The site on this bacterial transcriptional regulator, a protein with a Fis-type helix-turn-helix motif, posed a mixed chemical problem. A 92-residue minibinder had to cover the nonpolar side chains of an N-terminal helix, accommodate the charges scattered among them, and meet the backbone of neighboring loops. All structures and binding outcomes here were computed, not measured.

Target sequence: MGKEMEQFQADLLESVRQMKAGRAARATKVELTPVAEARAKVGVSQAEFAELLGVSLRTLQDWEQGRRSPSGAAKTLLRVAVKHPEALRDLQVV

Starting binder: SDEEEVDLPMRHMKIRSARDLRIAKALAINDIQAYAPESPSKALRAFELGIEYFRRGIAFAERSGKLSPENLEKLREKLRELEEVYEELKSQ

Predicted complex (target, then binder):
């Protein structure tokens, strides 16, 4: 617990240092749940992704935390997000 | 500037285990890295949310009773460091 919290702080600081330096060549590796990985590939916020998937923000958060599994049409859209993230980004018209 | 509502959605993330903490960290780090090249303001908001997860991690550690008061104070010092960096970045 204490070591994990210390590493958490260190990783947060490193991420913003890299952002400020404009250098992301050695991004911190993180292990995401499958739903969080899909959102990362699309490059949108949780709120935006929930809207794209047609689910509540709370549902998406539960999926990204691994508390519940995606169901129905969301599974299909998640497969699309992983294989063709640009297709979902294109649906985000102004 | 961006008026994205990233911090409102993340207010519902609860830290009730070490696993929750790892997932919260992973989500925060990923969002900072993903937004940084495209939108530094969104990356800064993701950093702010990461700090909130860190606060909730301290609260979880305190409730668990597994850390000494000295080690809890060390974590609070690290939180203050994060908050100082955030305020510096926000002012830029």
């Amino acid at each position: 617990m204490g070591k994990e919290m210390e590493q958490f702080q260190a990783d947060l600081l490193e991420s913003v240092r890299q952002m400020k330096a404009g250098r992301a060549a050695r991004a911190t590796k993180v292990e995401l749940t499958p739903v969080a990985e899909a959102r990362a590939k699309v490059g949108v916020s949780q709120a935006e992704f929930a809207e794209l998937l047609g689910v509540s923000l709370r549902t998406l958060q539960d999926w990204e935390q691994g508390r519940r599994s995606p169901s129905g049409a969301a599974k299909t859209l998640l497969r699309v997000a992983v294989k063709h993230p640009e297709a979902l980004r294109d649906l985000q018209v102004v | 500037s961006d008026e994205e509502e990233v911090d409102l959605p993340m207010r519902h993330m609860k830290i009730r285990s070490a696993r929750d903490l790892r997932i919260a960290k992973a989500l925060a780090i990923n969002d900072i890295q993903a937004y940084a090249p495209e939108s530094p303001s969104k990356a800064l908001r993701a950093f702010e949310l990461g700090i909130e997860y860190f606060r909730r991690g301290i609260a979880f550690a305190e409730r668990s009773g597994k850390l000494s008061p000295e080690n809890l104070e060390k974590l609070r010092e690290k939180l203050r460091e994060l908050e100082e960096v955030y305020e510096e970045l926000k002012s830029q």

Each variant was built on, and compared with, the best design so far, called the reference.

Once K14P was introduced, the predicted interaction with the target strengthened. Binder Lys14, in a loop, had only grazed target Arg67, whereas proline rested against target Val44 and Ser45. The pose shifted, and binder Arg16 moved away from target Arg67. The gain may have come from a stiffer loop and relief of that like-charge pairing. This variant became the reference.

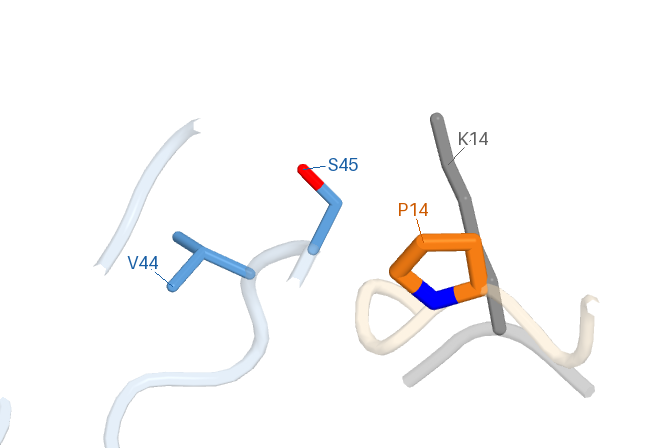
K14P near target Val44 and Ser45, with the old binder overlaid on the new pose (old side chain gray, new orange, target residues blue). These views use one predicted model apiece and draw its polar contacts as dashes; some don't hold up in repeat predictions, and the text doesn't count them.

Following A26D/N30L, predicted binding was sharply reduced. In binder helix 2, Asp26 gained a hydrogen bond to the backbone of target Glu31 but lost alanine's contact with target Leu32. Leu30 reached target Leu32, Arg39 and Ala40, yet gave up asparagine's hydrogen bond to the target Val30 backbone, and the pose shifted. Either that loss or a charge beside nonpolar residues could have been costly.

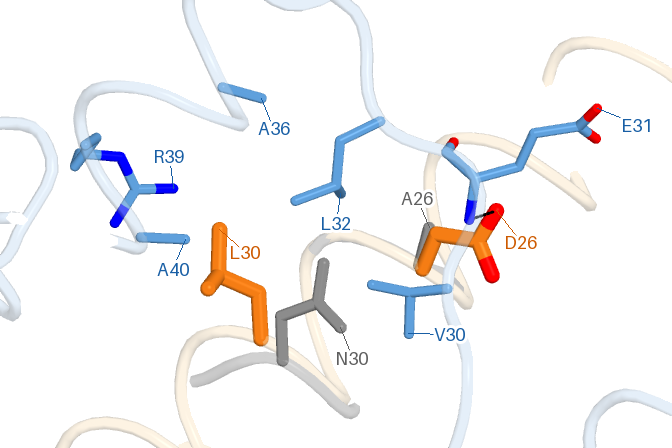
A26D/N30L near target Val30, Glu31, Leu32 and Arg39, with the old binder overlaid on the new pose.

M10S/N30E was evaluated next and was predicted to bind far more weakly than the reference. Binder loop position 10 had little target contact as either residue. Binder Glu30 lost the hydrogen bond to target Val30 and brought a negative charge near target Glu37, making it the likelier cause.

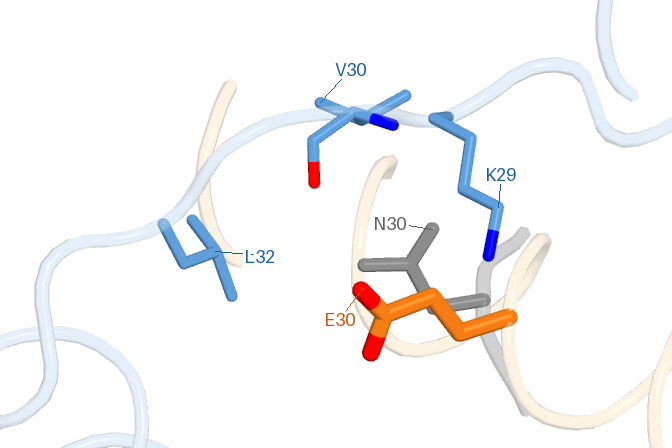
N30E beside target Lys29, Val30 and Leu32.

The R22H/K25R variant looked like a worse binder than the reference in the model. In binder helix 2, Arg25 preserved lysine's contact with target Phe8 and salt bridge to Asp11, adding a contact with Gln7. The shorter, mostly neutral His22 lost arginine's salt bridge to target Glu4, which may explain the decline.

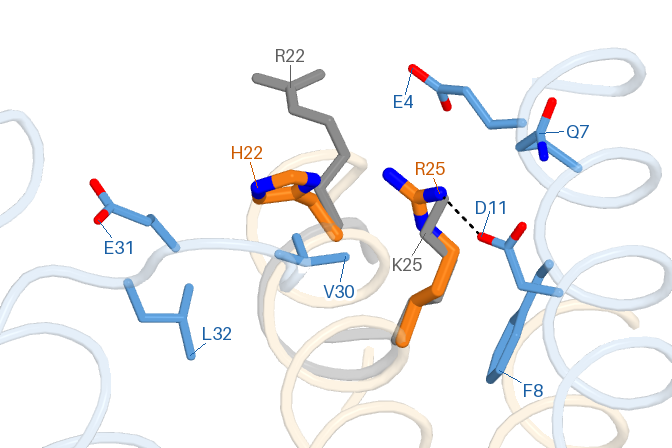
R22H/K25R with target Glu4, Gln7, Phe8 and Asp11.

With A61L, predicted binding deteriorated versus the reference. Leucine in binder helix 3 made fuller contact with target Met1 than alanine had, but binder Met13, Leu27 and Leu67 lost their respective contacts with target Gly43, Lys41 and Gly2. The extra bulk perhaps disturbed how the binder sat.

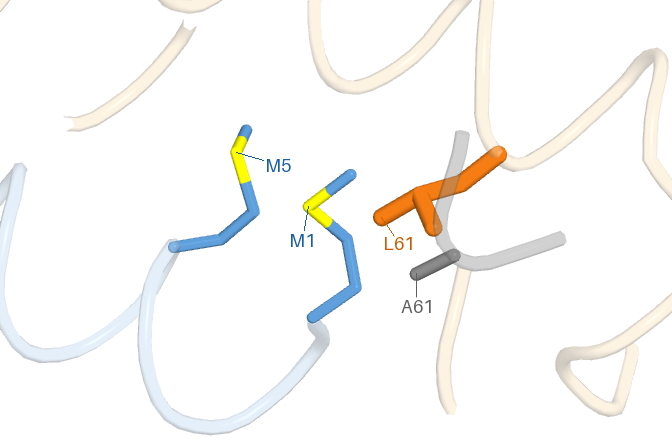
A61L beside target Met1 and Met5.

R16H/L27F/F60I amounted to a large downgrade in predicted binding. Binder loop position 16 stayed at the margin of target Ser45. In the binder's helices, Phe27 kept target Ala40 but traded Lys41 for Leu32, while Ile60 lost most of phenylalanine's contact with target Met1. Poorer shape matching was plausible, though no substitution was tested alone.

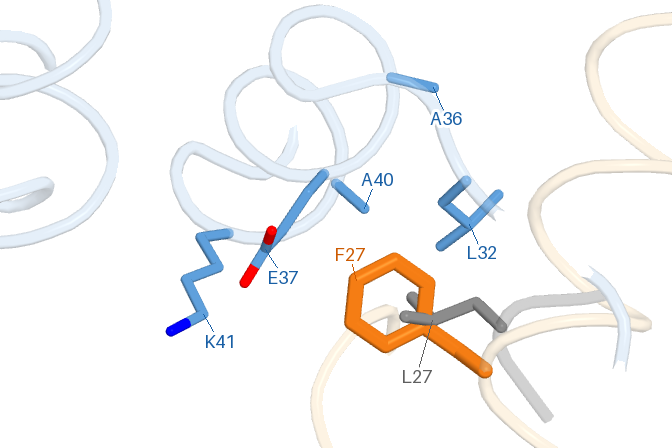
L27F among target Leu32, Ala40 and Lys41.

Once M13L/R19Q/I23L was introduced, the modelled interaction grew stronger. Binder Leu13 made lighter contact than methionine had around target Arg39 and Gly43. In binder helix 2, position 19 moved from target Gln65 to Gln46, and position 23 kept target Leu32 while exchanging Ala36 for Ala40. Binder Arg16 also gained a salt bridge to target Glu48, and binder Asp20 met target Ser45. The set may have seated this region better, and all three were carried forward.

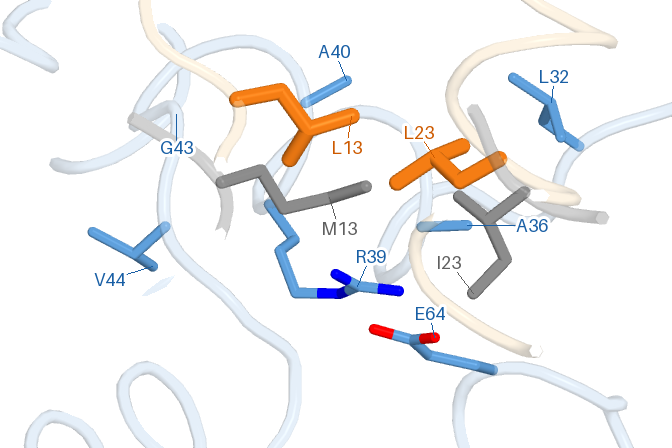
M13L and I23L near target Leu32, Arg39, Ala40 and Gly43.

Following D20A/I29V/K78L, predicted binding fell steeply, and the model could not place the binder reliably. In the reference, binder Asp20 had formed a salt bridge with target Arg39 and a hydrogen bond to the Gln46 backbone. Binder Ile29 had covered target Asp11 and Leu12, and Lys78, in binder helix 4, had lain against target Glu6 and Gln9. Removing both charges while trimming a nonpolar side chain may have weakened several anchors at once.

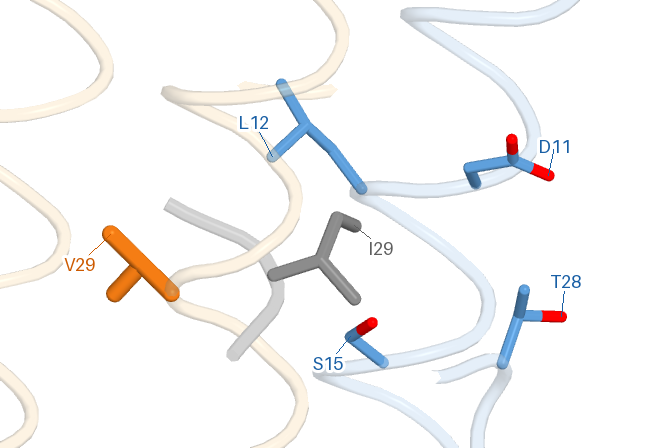
I29V near target Asp11 and Leu12, with the variant overlaid on the earlier design's pose.

On evaluation, N30Q/F54L was predicted to bind more weakly than the reference. Binder Gln30, only one methylene longer than asparagine, lost the hydrogen bond to target Val30. In binder helix 3, Leu54 retained target Phe8 and Gln9 but no longer reached Met5. Binder Lys78 and Glu81 also lost hydrogen bonds to target Gln9, so either substitution could have contributed.

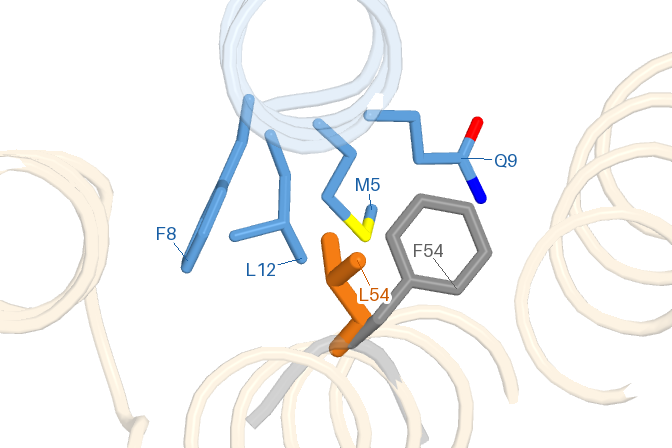
F54L facing target Met5, Phe8 and Gln9.

The L82S variant looked neither better nor worse than the reference in predicted binding. Leu82, in binder helix 4, had touched target Gln9, Leu12 and Leu13, whereas serine hydrogen-bonded to Gln9. That bond and new contacts elsewhere, including binder Phe47 with target Leu13, may have offset the lost nonpolar surface. Leucine was retained.

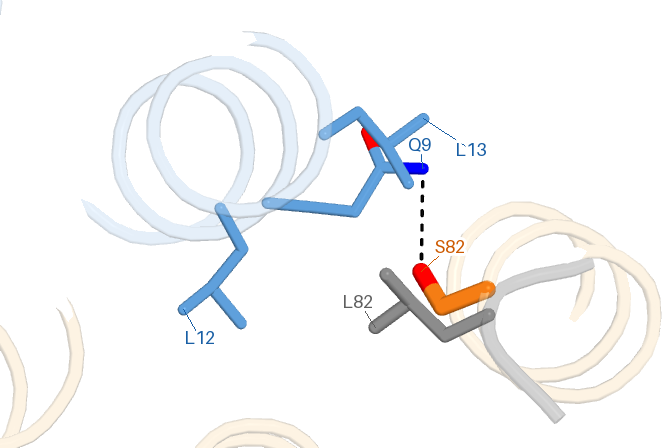
L82S beside target Gln9, Leu12 and Leu13.

With Q19L/R22N/L67H, predicted binding deteriorated severely. Binder Leu19 kept target Gln46 and added Gln61, while binder loop position 67 moved from target Gly2 to Met1. Binder Arg22 had only brushed target Glu4 in this reference, and asparagine did likewise. Binder Arg16 and Phe47 lost target Ser45 and Leu12, respectively, but these modest changes did not explain so large a drop.

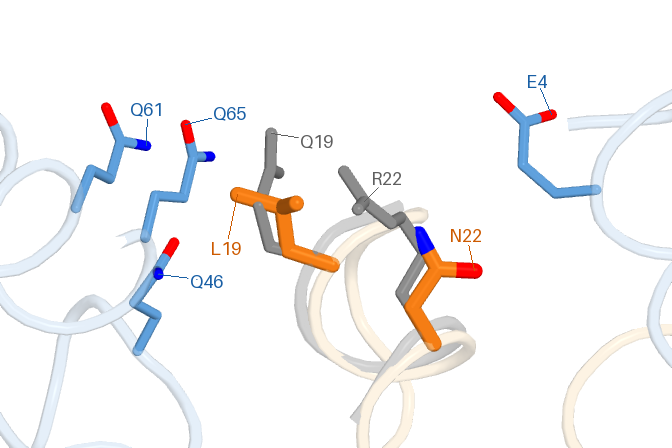
Q19L/R22N with target Glu4, Gln46 and Gln61.

R16K/A43G registered as an upgrade to predicted binding. Binder Lys16 preserved the contact with target Ser45 and the salt bridge to Glu48, and position 43 in binder helix 3 remained peripheral to target Met19. Binder Ala28 and Pro37 gained contacts with target Phe8 and Ala24, respectively, while others were lost, leaving the cause unclear. Both substitutions entered the reference.

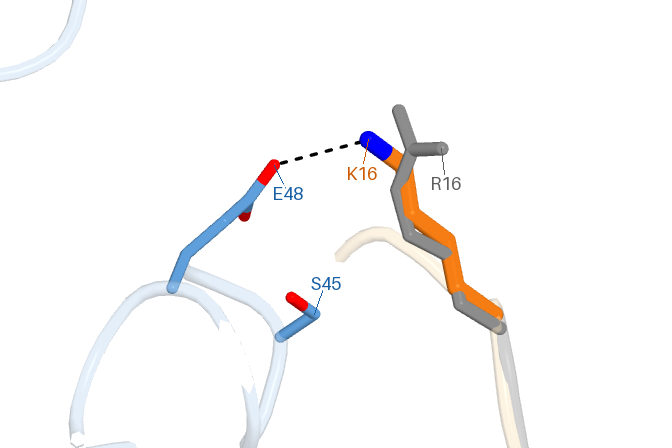
R16K beside target Ser45 and Glu48.

Once F47I/F54Y was introduced, the predicted interaction weakened. Both helix 3 positions of the binder kept their target partners: Val16 for Ile47, and Met5, Phe8 and Gln9 for Tyr54. Elsewhere, binder Ile29 lost target Leu12 as binder helix 4 gained contacts. The contacts offered no clear explanation, though a smaller side chain at 47 or a partly buried hydroxyl at 54 might have fitted less well.

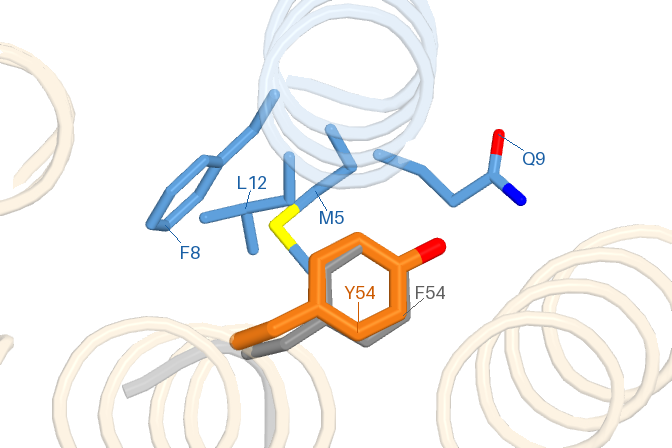
F54Y facing target Met5, Phe8 and Gln9.

Following Q33Y/E81R, predicted binding was enhanced. Gln33, in binder helix 2, had touched target Ala27 and hydrogen-bonded to the Thr28 backbone. Tyrosine gave up that bond but spread across target Ser15, Gln18, Ala24, Ala27, Thr28 and Lys29. Binder Arg81 lost glutamate's hydrogen bond to target Gln9. The broad aromatic contact was the likelier source of the gain, although it was not isolated, and the pair was carried forward.

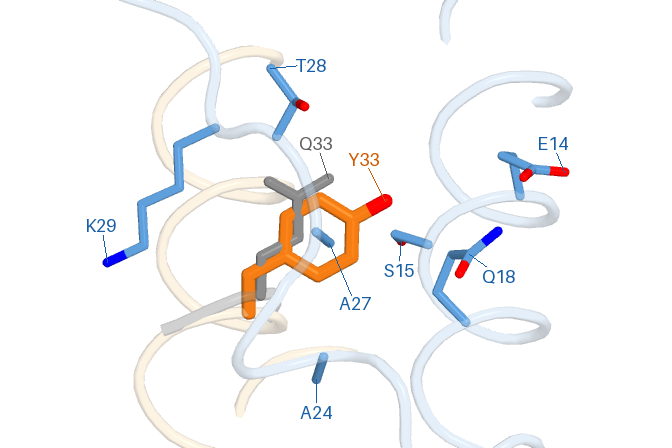
Q33Y among target Ser15, Gln18, Ala24, Ala27, Thr28 and Lys29.

When evaluated, I32V was predicted to bind about as strongly as the reference. The shorter side chain in binder helix 2 kept target Ser15 but lost Met19. Binder Ala28 and Ile29 regained target Phe8 and Leu12, respectively, perhaps compensating. Isoleucine stayed.

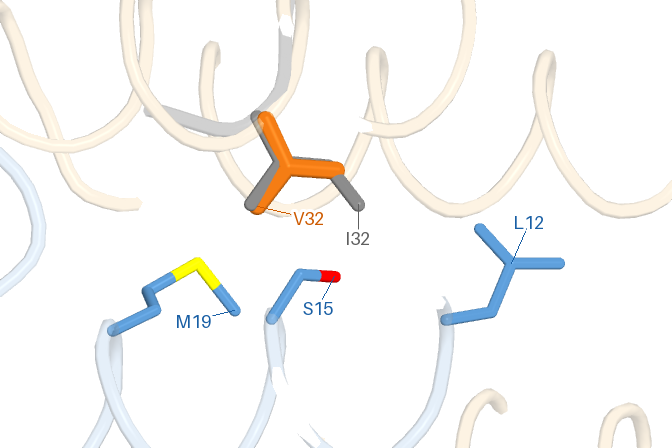
I32V near target Leu12, Ser15 and Met19.

The H12L variant looked comparable to the reference in predicted binding. Both side chains in this binder loop only skimmed target Gly43, so leucine presumably had little surface to bury. Contacts shifted elsewhere, including loss of the salt bridge from binder Lys25 to target Asp11, without a net effect. Histidine stayed.

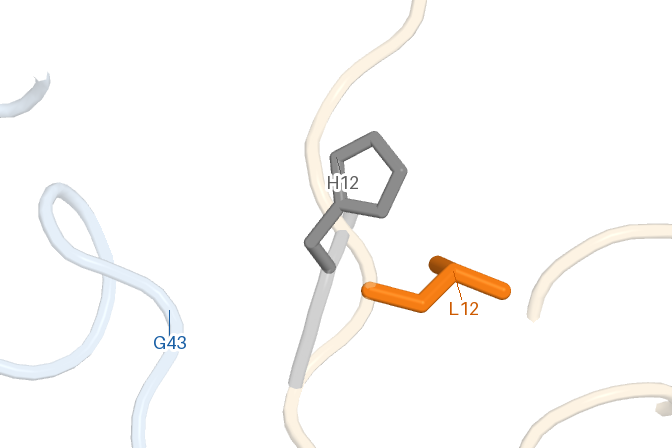
H12L beside target Gly43.

The best design overall carried M13L/K14P/R16K/R19Q/I23L/Q33Y/A43G/E81R. It was predicted to bind far better than the starting design, with a confidently modelled interface.

Final binder: SDEEEVDLPMRHLPIKSAQDLRLAKALAINDIYAYAPESPSKGLRAFELGIEYFRRGIAFAERSGKLSPENLEKLREKLRRLEEVYEELKSQ

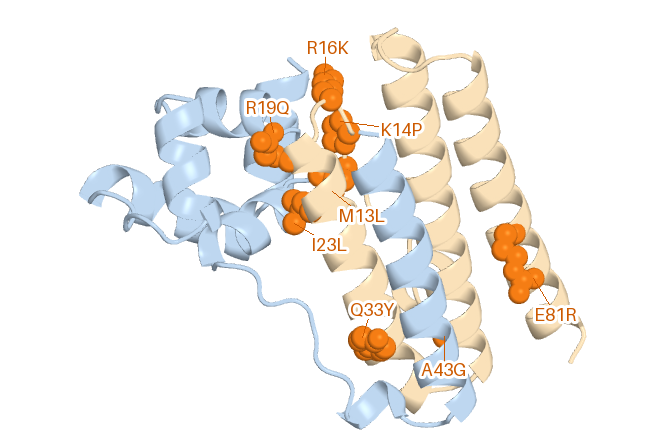
The final complex, with the target pale blue, the binder pale orange and side chains differing from the start as orange spheres.

The predictions favored a nonpolar face against the target's N-terminal helix, with binder Leu21, Tyr53 and Phe54 around target Met5 and Phe8, and binder Phe47 on target Val16. Along the following target segment, they favored small Ala26 and aliphatic Leu23 and Leu27 in the binder, plus a broad aromatic at 33. Binder Pro14 against target Val44 was the only gain traced to a single substitution.

The favored polar contacts depended on charge and reach. Binder Asn30 bonded to the target Val30 backbone, and every variant replacing it lost that bond and fared worse, though always alongside another substitution. Salt bridges joined binder Lys16, Asp20, Arg22 and Lys25 to target Glu48, Arg39, Glu4 and Asp11, respectively, although the last two came and went.

Binder positions 12, 32 and 82 tolerated the substitutions tried. The predictions argued against extra bulk at binder position 61 and, less certainly because the changes came in groups, against acids at 26 or 30, replacing Arg22 or the phenylalanines at 47, 54 and 60, and stripping the charges at 20 and 78.